A tyrosine on one strand of the target, a cupin domain-containing protein, lay at the heart of this site, held between two heavy-chain loops of an antibody Fv. All structures and binding outcomes described here were computed rather than measured.

Target: MSIARLYTGDDGQSHIEEMSADSHPELASLQSTTGIVFRTFEPGYFSDWHTAPRRQFVITLEGEVEIGLGDGTLHRFGPGHAMLAEDLSGKGHTTRAVGDKPRVTATVPLSG

Starting Fv: VH: QVQLVQSGAEVKKPGASVKVSCKASGYGSSIYEVNWMRQAPGQGLEWMGWIYAYKGKTTYADKFQGRVTFTLDTSISTAYMELSRLRSDDTAVYYCARVGGSDVGYALAYWGQGTLVTVSS VL: DVVMTQSPLSLPVTLGQPASISCRSSQSPFDGNGTVERHWYLQKPGQSPQLLIYLDSLRASGVPDRFSGSGSGTDFTLKISRVEAEDVGVYYCMQYAKGRYTFGQGTKLEIK

The two are predicted to dock like this:
């Protein structure tokens, strides 16, 4: 399962790290959420530098996303990927819908 | 944070054209799309269309097709709306607005202060 | 063309009492070609519109929790649990579908 977290480091920049059952055993436990919403983004949709509004899983169901970080790196993810977005402060990240297909997401805000 | 500042009020005669500017500033304020709305005195909001920098795509609401042109100058973070062949019922406050980012989808989270255009004979 | 119909168009409310505004789309936007987004805006006297509720039910930054939204089918509703003086203004529903935005006519909320 391809799961990653997007978080604010001590340097004030967003970072991506892979999550596994070994590193994040909470993935195997029921987590409390406030709901789920599905969204569609046309190819080329771009969200400039921003932080996550709350801790939430963003699951890519169709299409592809490109996440830009403060170190200038670009990270591309496709269907079957889940991102725990929790970079609540700092520089944040950029988000671009890439590829030829609309990106379809499920967004699941966590309660805590 | 993103701020959108529009050009000042205009008074025009019927048959003229008007060009309204919308300049973005602030962190995360890169212009990759801008929507235009208008609001006639005492009336509701009306979407006029949008311009999207990616591949130069524009979409105009049917009512304005053929009379409105949107342009974008990314080098100065400024969008423009030009409305031609003005009529008295084009008197309105014109707004630019931008989507708020991927977490809000296509919601228009940032709005300019509005530009009053008065068309009078 | 999609027409968004708000009800009521005029809403005088006693301070501290609840208020409800409904919005209905004239055509179903759920024809299988992507998701529809539904949002609420408040235009306070002399101000530009501001985003209040997005994606049916999520509050924009700084919006008090007395505001709530819900949607079902072609209908969606904004509720204010206890109206306060600063809630005066015109409320607009808005639908994004198929690359186009459509506003409702507006509901003027006043303290009576």
């Amino acid at each position: 399962m391809s799961i990653a977290r997007l978080y604010t480091g001590d340097d004030g920049q967003s970072h991506i790290e892979e999550m596994s059952a070994d590193s994040h055993p909470e993935l195997a436990s029921l987590q409390s959420t406030t709901g789920i919403v599905f969204r569609t983004f046309e190819p080329g949709y771009f969200s400039d530098w921003h932080t996550a509004p709350r801790r939430q899983f963003v699951i890519t169901l169709e299409g592809e996303v490109e996440i830009g970080l403060g170190d200038g790196t670009l990270h591309r993810f496709g269907p079957g990927h889940a991102m725990l977005a929790e970079d609540l402060s700092g520089k944040g990240h950029t988000t671009r819908a890439v590829g030829d297909k609309p990106r379809v997401t499920a967004t699941v805000p966590l309660s805590g | 944070q993103v701020q959108l500042v529009q050009s000042g009020a205009e008074v025009k005669k019927p048959g003229a054209s008007v060009k309204v500017s919308c300049k973005a500033s602030g962190y995360g304020s890169s212009i990759y799309e801008v929507n235009w709305m208008r609001q006639a005195p005492g009336q509701g909001l009306e979407w006029m269309g949008w311009i999207y920098a990616y591949k130069g795509k524009t979409t105009y609401a049917d009512k304005f097709q053929g009379r409105v042109t949107f342009t974008l100058d990314t080098s100065i973070s400024t969008a423009y709306m030009e409305l031609s062949r003005l009529r008295s019922d084009d008197t309105a406050v014109y707004y630019c607005a931008r989507v708020g980012g991927s977490d809000v989808g296509y919601a228009l989270a940032y709005w300019g202060q509005g530009t009053l255009v008065t068309v009078s004979s | 063309d999609v027409v968004m119909t708000q009800s009521p168009l005029s809403l005088p409310v006693t301070l501290g009492q609840p208020a409800s505004i409904s919005c209905r789309s004239s055509q179903s936007p759920f024809d299988g070609n992507g998701t529809v987004e539904r949002h609420w805006y408040l235009q306070k006297p002399g101000q530009s519109p501001q985003l209040l509720i997005y994606l049916d039910s999520l509050r924009a930054s700084g919006v008090p929790d007395r505001f709530s939204g819900s949607g079902s089918g072609t209908d969606f509703t904004l509720k204010i649990s206890r109206v306060e003086a600063e809630d005066v203004g015109v409320y607009y529903c808005m639908q994004y579908a198929k690359g186009r935005y459509t506003f409702g006519q507006g509901t003027k909320l006043e303290i009576k």

Binder residues carry H: (heavy) or L: (light), target residues have no prefix, and numbering is sequential along each chain. The tyrosine, Tyr45, met CDR-H2 and CDR-H3, while CDR-H1 reached Asp48 and Trp49, and the light chain lay along Val37 to Thr40. Each candidate was built on, and compared with, the best design so far: the incumbent.

## Candidate 1: L:G34F

L:Gly34 in CDR-L1 had no lasting contact with the target. L:G34F left the Fv a stronger predicted binder and became the incumbent. The new ring lay against Phe38 and Arg39, and the residue's backbone hydrogen-bonded to that of Thr40. L:Asn33 also gained a bond to Thr40 as L:Thr35 lost one. Burying an aromatic surface probably helped seat the loop along the strand.

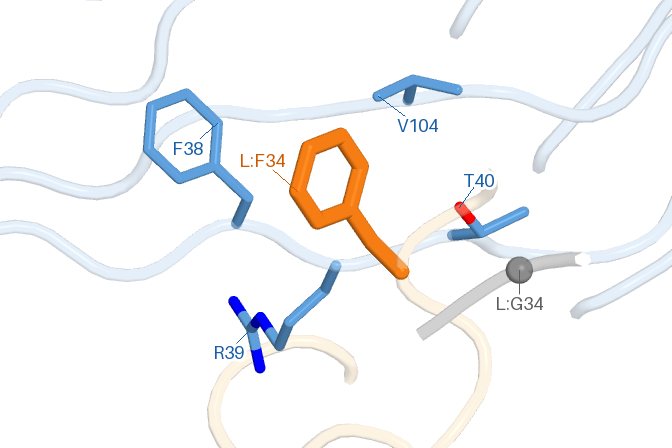
L:G34F beside Phe38, Arg39 and Thr40, with the old binder laid onto the new pose (old side chain gray, new orange, target blue). In every panel, a dashed line is a polar contact in that particular model; a bond that most other predictions lack is treated as absent in the text.

## Candidate 2: H:G100L

H:Gly100 in CDR-H3 likewise lacked a steady partner. H:G100L was predicted to disfavor binding strongly, and no reliable complex emerged. The loop may have needed glycine's small size or backbone freedom.

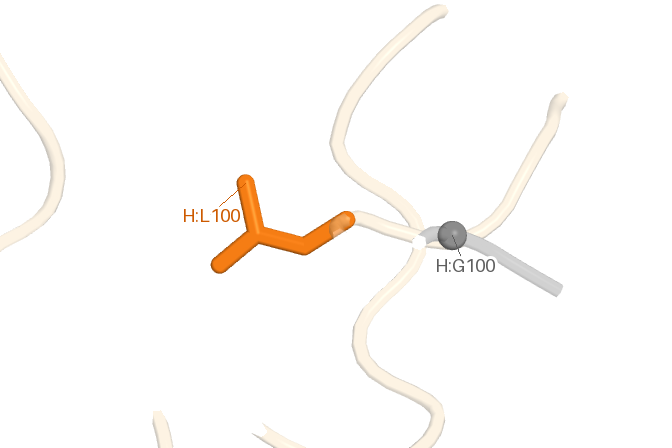
H:G100L, with no target residue near enough to draw.

## Candidate 3: H:S29L

H:Ser29 in CDR-H1 hydrogen-bonded to Asp48 through its backbone. In mutant H:S29L, computed binding was greatly diminished, and the Fv could not be placed with confidence. Leucine could offer the same backbone bond, so its bulk perhaps disturbed the loop's shape.

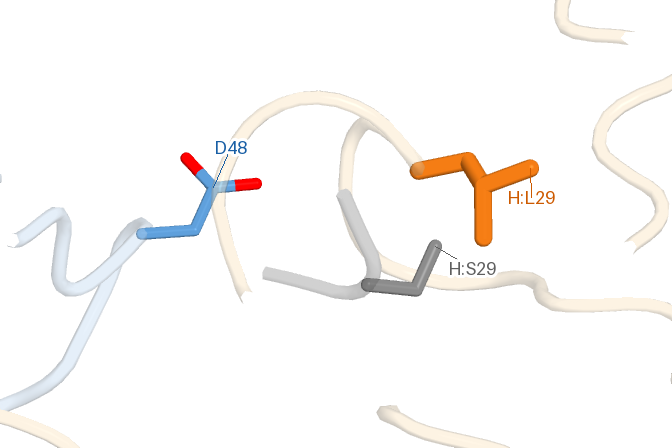
H:S29L near Asp48, with the variant laid onto the earlier pose.

## Candidate 4: H:V99K and L:E37Y

H:Val99 in CDR-H3 rested on Tyr45, and L:Glu37 in CDR-L1 grazed Arg39. The model said the pair greatly weakened the interface. The lysine kept the Tyr45 contact and bonded to the Phe46 backbone, and the tyrosine bonded to the Thr40 backbone. However, the pose shifted, and CDR-H1 lost hydrogen bonds to Asp48 and Lys91. Those losses probably outweighed the gains, though either substitution could have caused them.

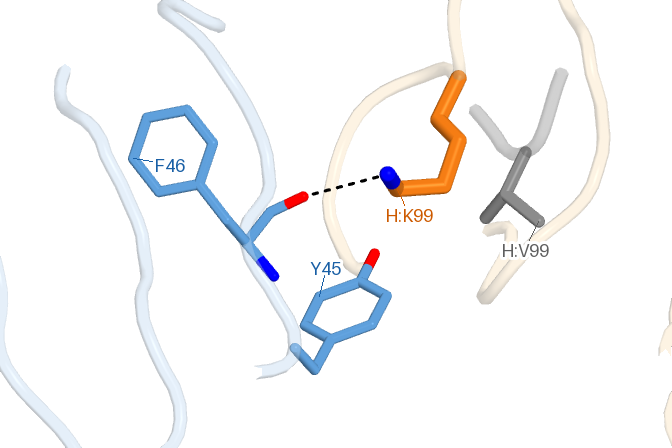
H:V99K with Tyr45 and Phe46.

## Candidate 5: H:S102W

H:Ser102 in CDR-H3 touched Thr95, and its backbone bonded to Arg39 and Ser47. H:S102W left the Fv about as good a predicted binder, so the incumbent stayed. Tryptophan kept those contacts and added packing against Phe41, Ser47 and Arg103, but H:Asp103 lost Gln56 and L:Leu55 lost Val37. The gains and losses may have cancelled.

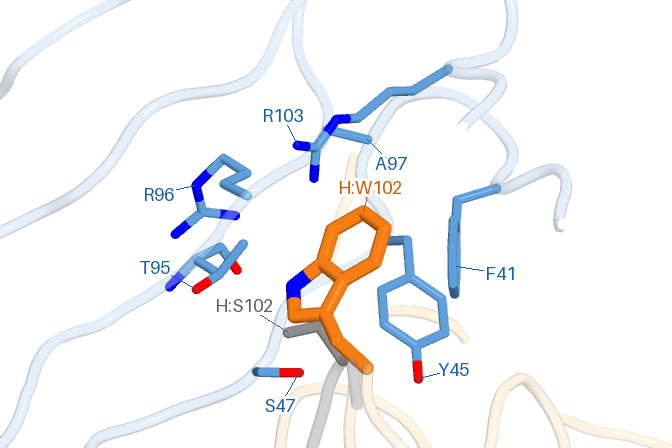
H:S102W among Phe41, Ser47, Thr95 and Arg103.

## Candidate 6: H:D103W and L:R59E

H:Asp103 in CDR-H3 lay against Pro53 and hydrogen-bonded to Gln56 and, by its backbone, Arg39. L:Arg59 in CDR-L2 brushed Arg54. Together, the substitutions disfavored predicted binding. Tryptophan covered His50, Thr51 and Pro53 but gave up Gln56, and the glutamate found no steady partner. H:Arg98 gained a salt bridge to Asp48, while CDR-H1 lost contacts with Asp48 and Lys91. This rearrangement may have been costly, but neither substitution was tested alone.

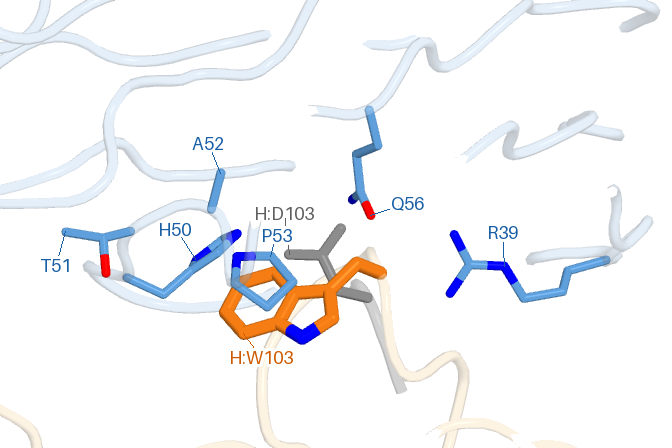
H:D103W with Arg39, His50, Thr51, Pro53 and Gln56.

## Candidate 7: H:Y52F

H:Tyr52 in CDR-H2 hydrogen-bonded to the Tyr45 backbone. In mutant H:Y52F, modelled binding was roughly preserved, and the incumbent was retained. Phenylalanine, which lacks the hydroxyl, lay against Gly44 and Tyr45, suggesting that the ring was enough.

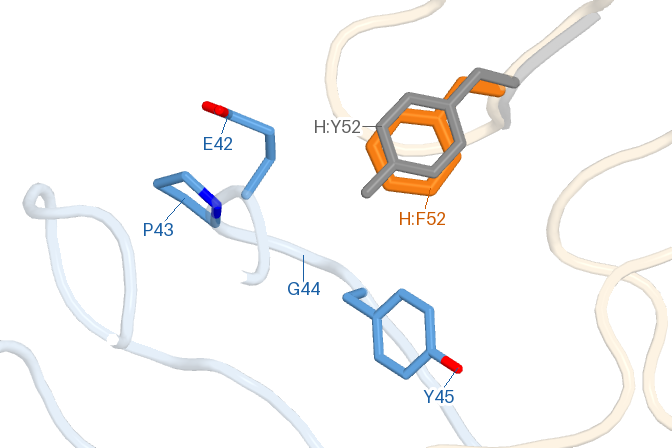
H:Y52F beside Glu42, Pro43, Gly44 and Tyr45.

## Candidate 8: H:S30T and L:F34E

H:Ser30 in CDR-H1 held Asp48 through both backbone and side chain, while L:Phe34 engaged Phe38, Arg39 and Thr40. According to the model, the pair weakened the interface. Threonine kept the Asp48 bonds and added Phe46, whereas the glutamate made no lasting contact and its neighbors let go of Thr40. Losing the ring was the likelier cause, although the effects were not separated.

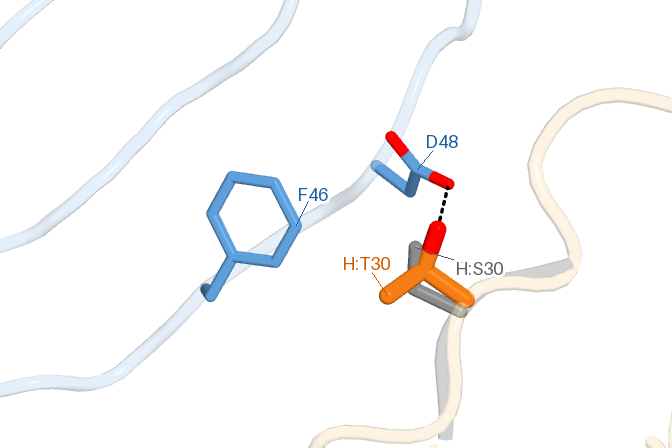
H:S30T with Phe46 and Asp48.

## Candidate 9: H:S102E and L:R100T

H:Ser102 still met Arg39, Ser47 and Thr95, and L:Arg100 in CDR-L3 had no regular target contact. The pair made the Fv a stronger predicted binder, and both substitutions entered the incumbent. Glutamate kept the backbone bonds, added one to Tyr45, touched Phe41, bonded to Thr95 and formed a salt bridge with Arg103, though H:Asp103 lost Gln56. Charge pairing plausibly explained the gain. L:Thr100 made no steady contact but could have helped indirectly.

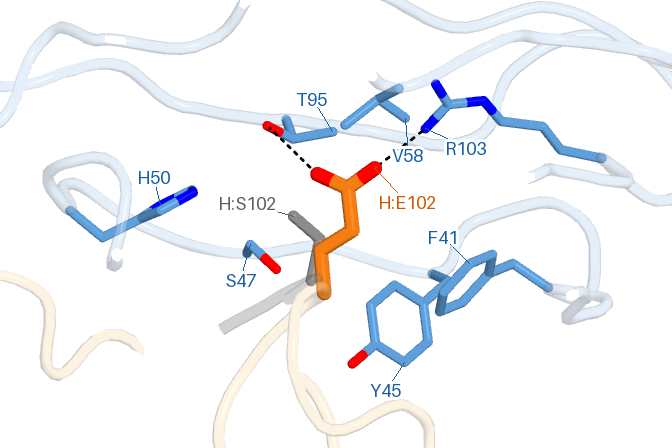
H:S102E among Phe41, Tyr45, Ser47, Thr95 and Arg103.

## Candidate 10: H:G101Y

H:Gly101 in CDR-H3 made a backbone hydrogen bond to Tyr45. H:G101Y favored computed binding and was carried forward. Its ring spread across Ser47, Asp48 and His50, and H:Asp103 regained Gln56. The added packing apparently more than repaid the loss of backbone bonds to Tyr45 from this residue and H:Glu102.

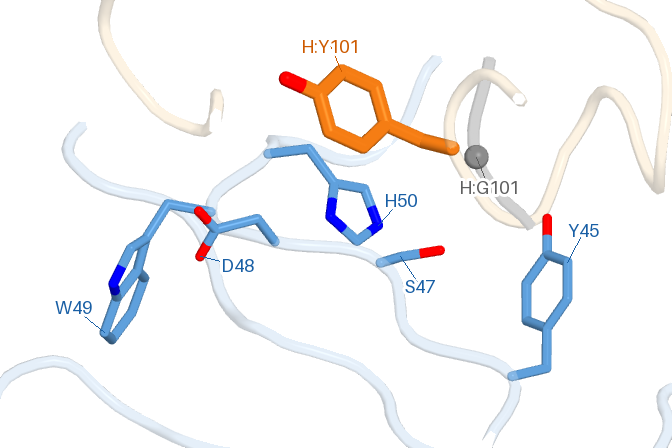
H:G101Y with Tyr45, Ser47, Asp48 and His50.

## Candidate 11: H:G100D

H:Gly100 now skimmed Tyr45. In mutant H:G100D, predicted binding fell sharply, and no trustworthy pose was found. That aspartate fared like leucine pointed to a constraint of space or backbone shape more than polarity.

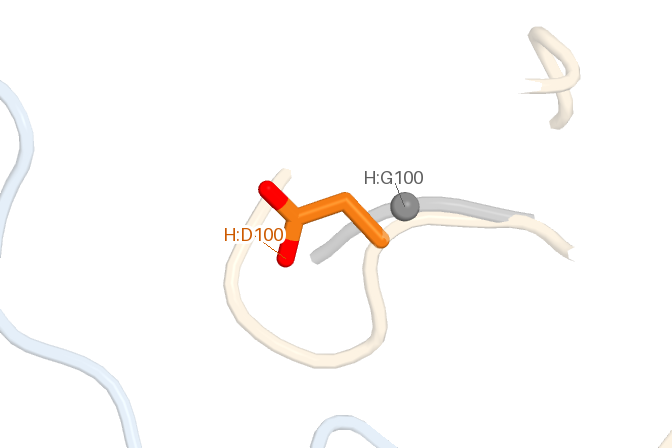
H:G100D laid onto the earlier pose, with no target residue near enough to draw.

## Candidate 12: H:G100E and H:Y101M

H:Gly100 had only its faint Tyr45 contact, while H:Tyr101 covered Ser47, Asp48 and His50. The model indicated that the pair severely weakened the interface. Both new residues merely grazed Ser47, the methionine also brushing Tyr45, and H:Glu102 lost its salt bridge. Replacing the glycine was again suspect, but removing the ring may have contributed.

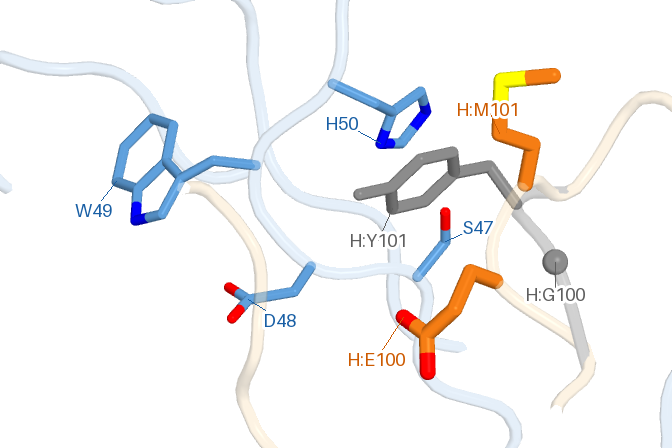
H:G100E and H:Y101M near Ser47, Asp48, Trp49 and His50.

## Candidate 13: H:Y106N

H:Tyr106 in CDR-H3 nestled against Phe41 and Tyr45 and bonded to the Glu42 backbone. H:Y106N left the Fv a far weaker predicted binder. Asparagine bonded to the Thr40 backbone instead, and other binder residues lost contacts with Phe41, Tyr45 and Ser47. New polar contacts elsewhere seemingly could not replace the aromatic cluster.

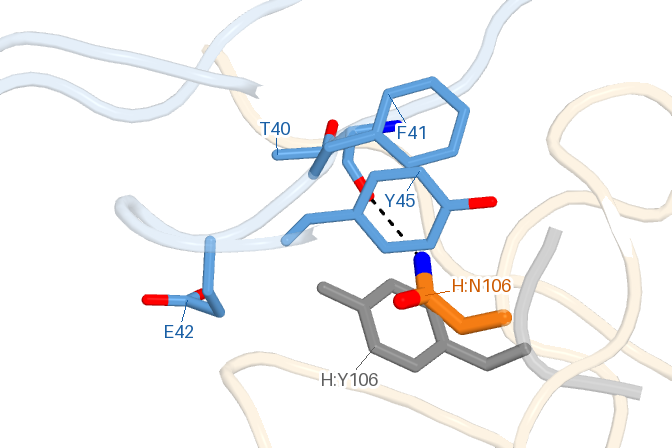
H:Y106N with Thr40, Phe41, Glu42 and Tyr45.

## Candidate 14: H:G28I and H:Y101T

H:Gly28 in CDR-H1 lightly touched Asp48 and Trp49, and H:Tyr101 spanned Ser47, Asp48 and His50. The combination was predicted to disfavor binding. Isoleucine settled against Asp48 and Trp49, but threonine reached only His50. The lost ring may have cost more than isoleucine supplied, though isoleucine's own effect remained unknown.

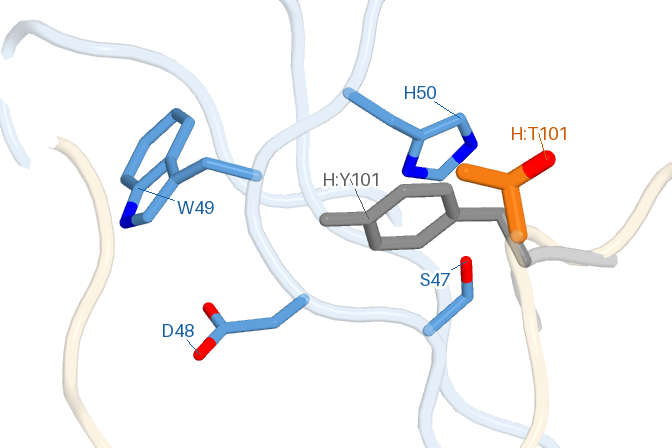
H:Y101T beside Ser47, Asp48, Trp49 and His50.

## Candidate 15: H:E102H

H:Glu102 paired with Arg103, touched Phe41 and made backbone bonds to Arg39 and Ser47. In mutant H:E102H, computed binding was diminished. Histidine kept the backbone bonds and lay against Phe41 and Tyr45, but the salt bridge vanished. As with tryptophan, a ring brought no benefit, suggesting that negative charge mattered more.

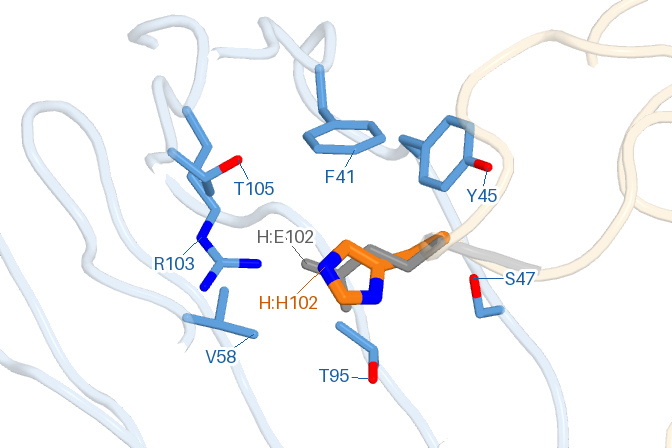
H:E102H among Phe41, Tyr45, Ser47 and Arg103.

## What the predictions favored

Candidate 10 was the best design overall. Carrying L:G34F, L:R100T, H:G101Y and H:S102E, it was predicted to bind far better than the starting Fv.

Final Fv: VH: QVQLVQSGAEVKKPGASVKVSCKASGYGSSIYEVNWMRQAPGQGLEWMGWIYAYKGKTTYADKFQGRVTFTLDTSISTAYMELSRLRSDDTAVYYCARVGYEDVGYALAYWGQGTLVTVSS VL: DVVMTQSPLSLPVTLGQPASISCRSSQSPFDGNFTVERHWYLQKPGQSPQLLIYLDSLRASGVPDRFSGSGSGTDFTLKISRVEAEDVGVYYCMQYAKGTYTFGQGTKLEIK

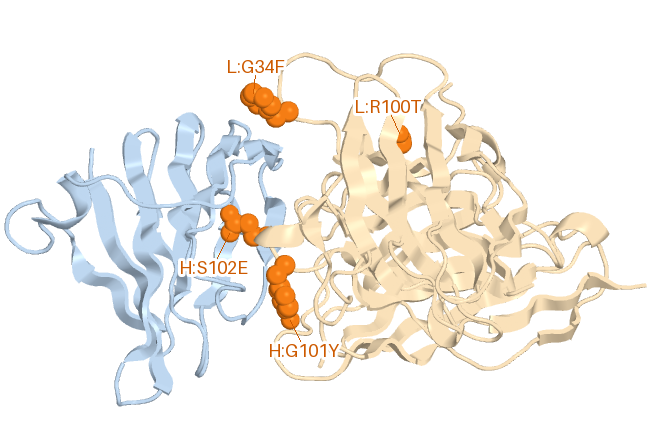
The final complex, with the target pale blue, the binder pale orange and the changed side chains as orange spheres.

The predictions favored aromatic rings at three places: L:Phe34 against Phe38 and Arg39, H:Tyr101 across Ser47, Asp48 and His50, and H:Tyr106 against Phe41 and Tyr45. At H:52, either tyrosine or phenylalanine served. An acid appeared to suit H:102, opposite Arg103, and the best design kept H:Asp103 beside Arg54 and Gln56, along with the CDR-H1 serines bonded to Asp48.

They disfavored replacing H:Gly100, putting bulky leucine at H:29, or trading the key rings for nonaromatic side chains. Candidates that gained contacts while loosening CDR-H1 also fared worse. Glycines had to be judged individually: predicted binding improved with a ring at H:101, while its neighbor H:100 did best with no side chain at all.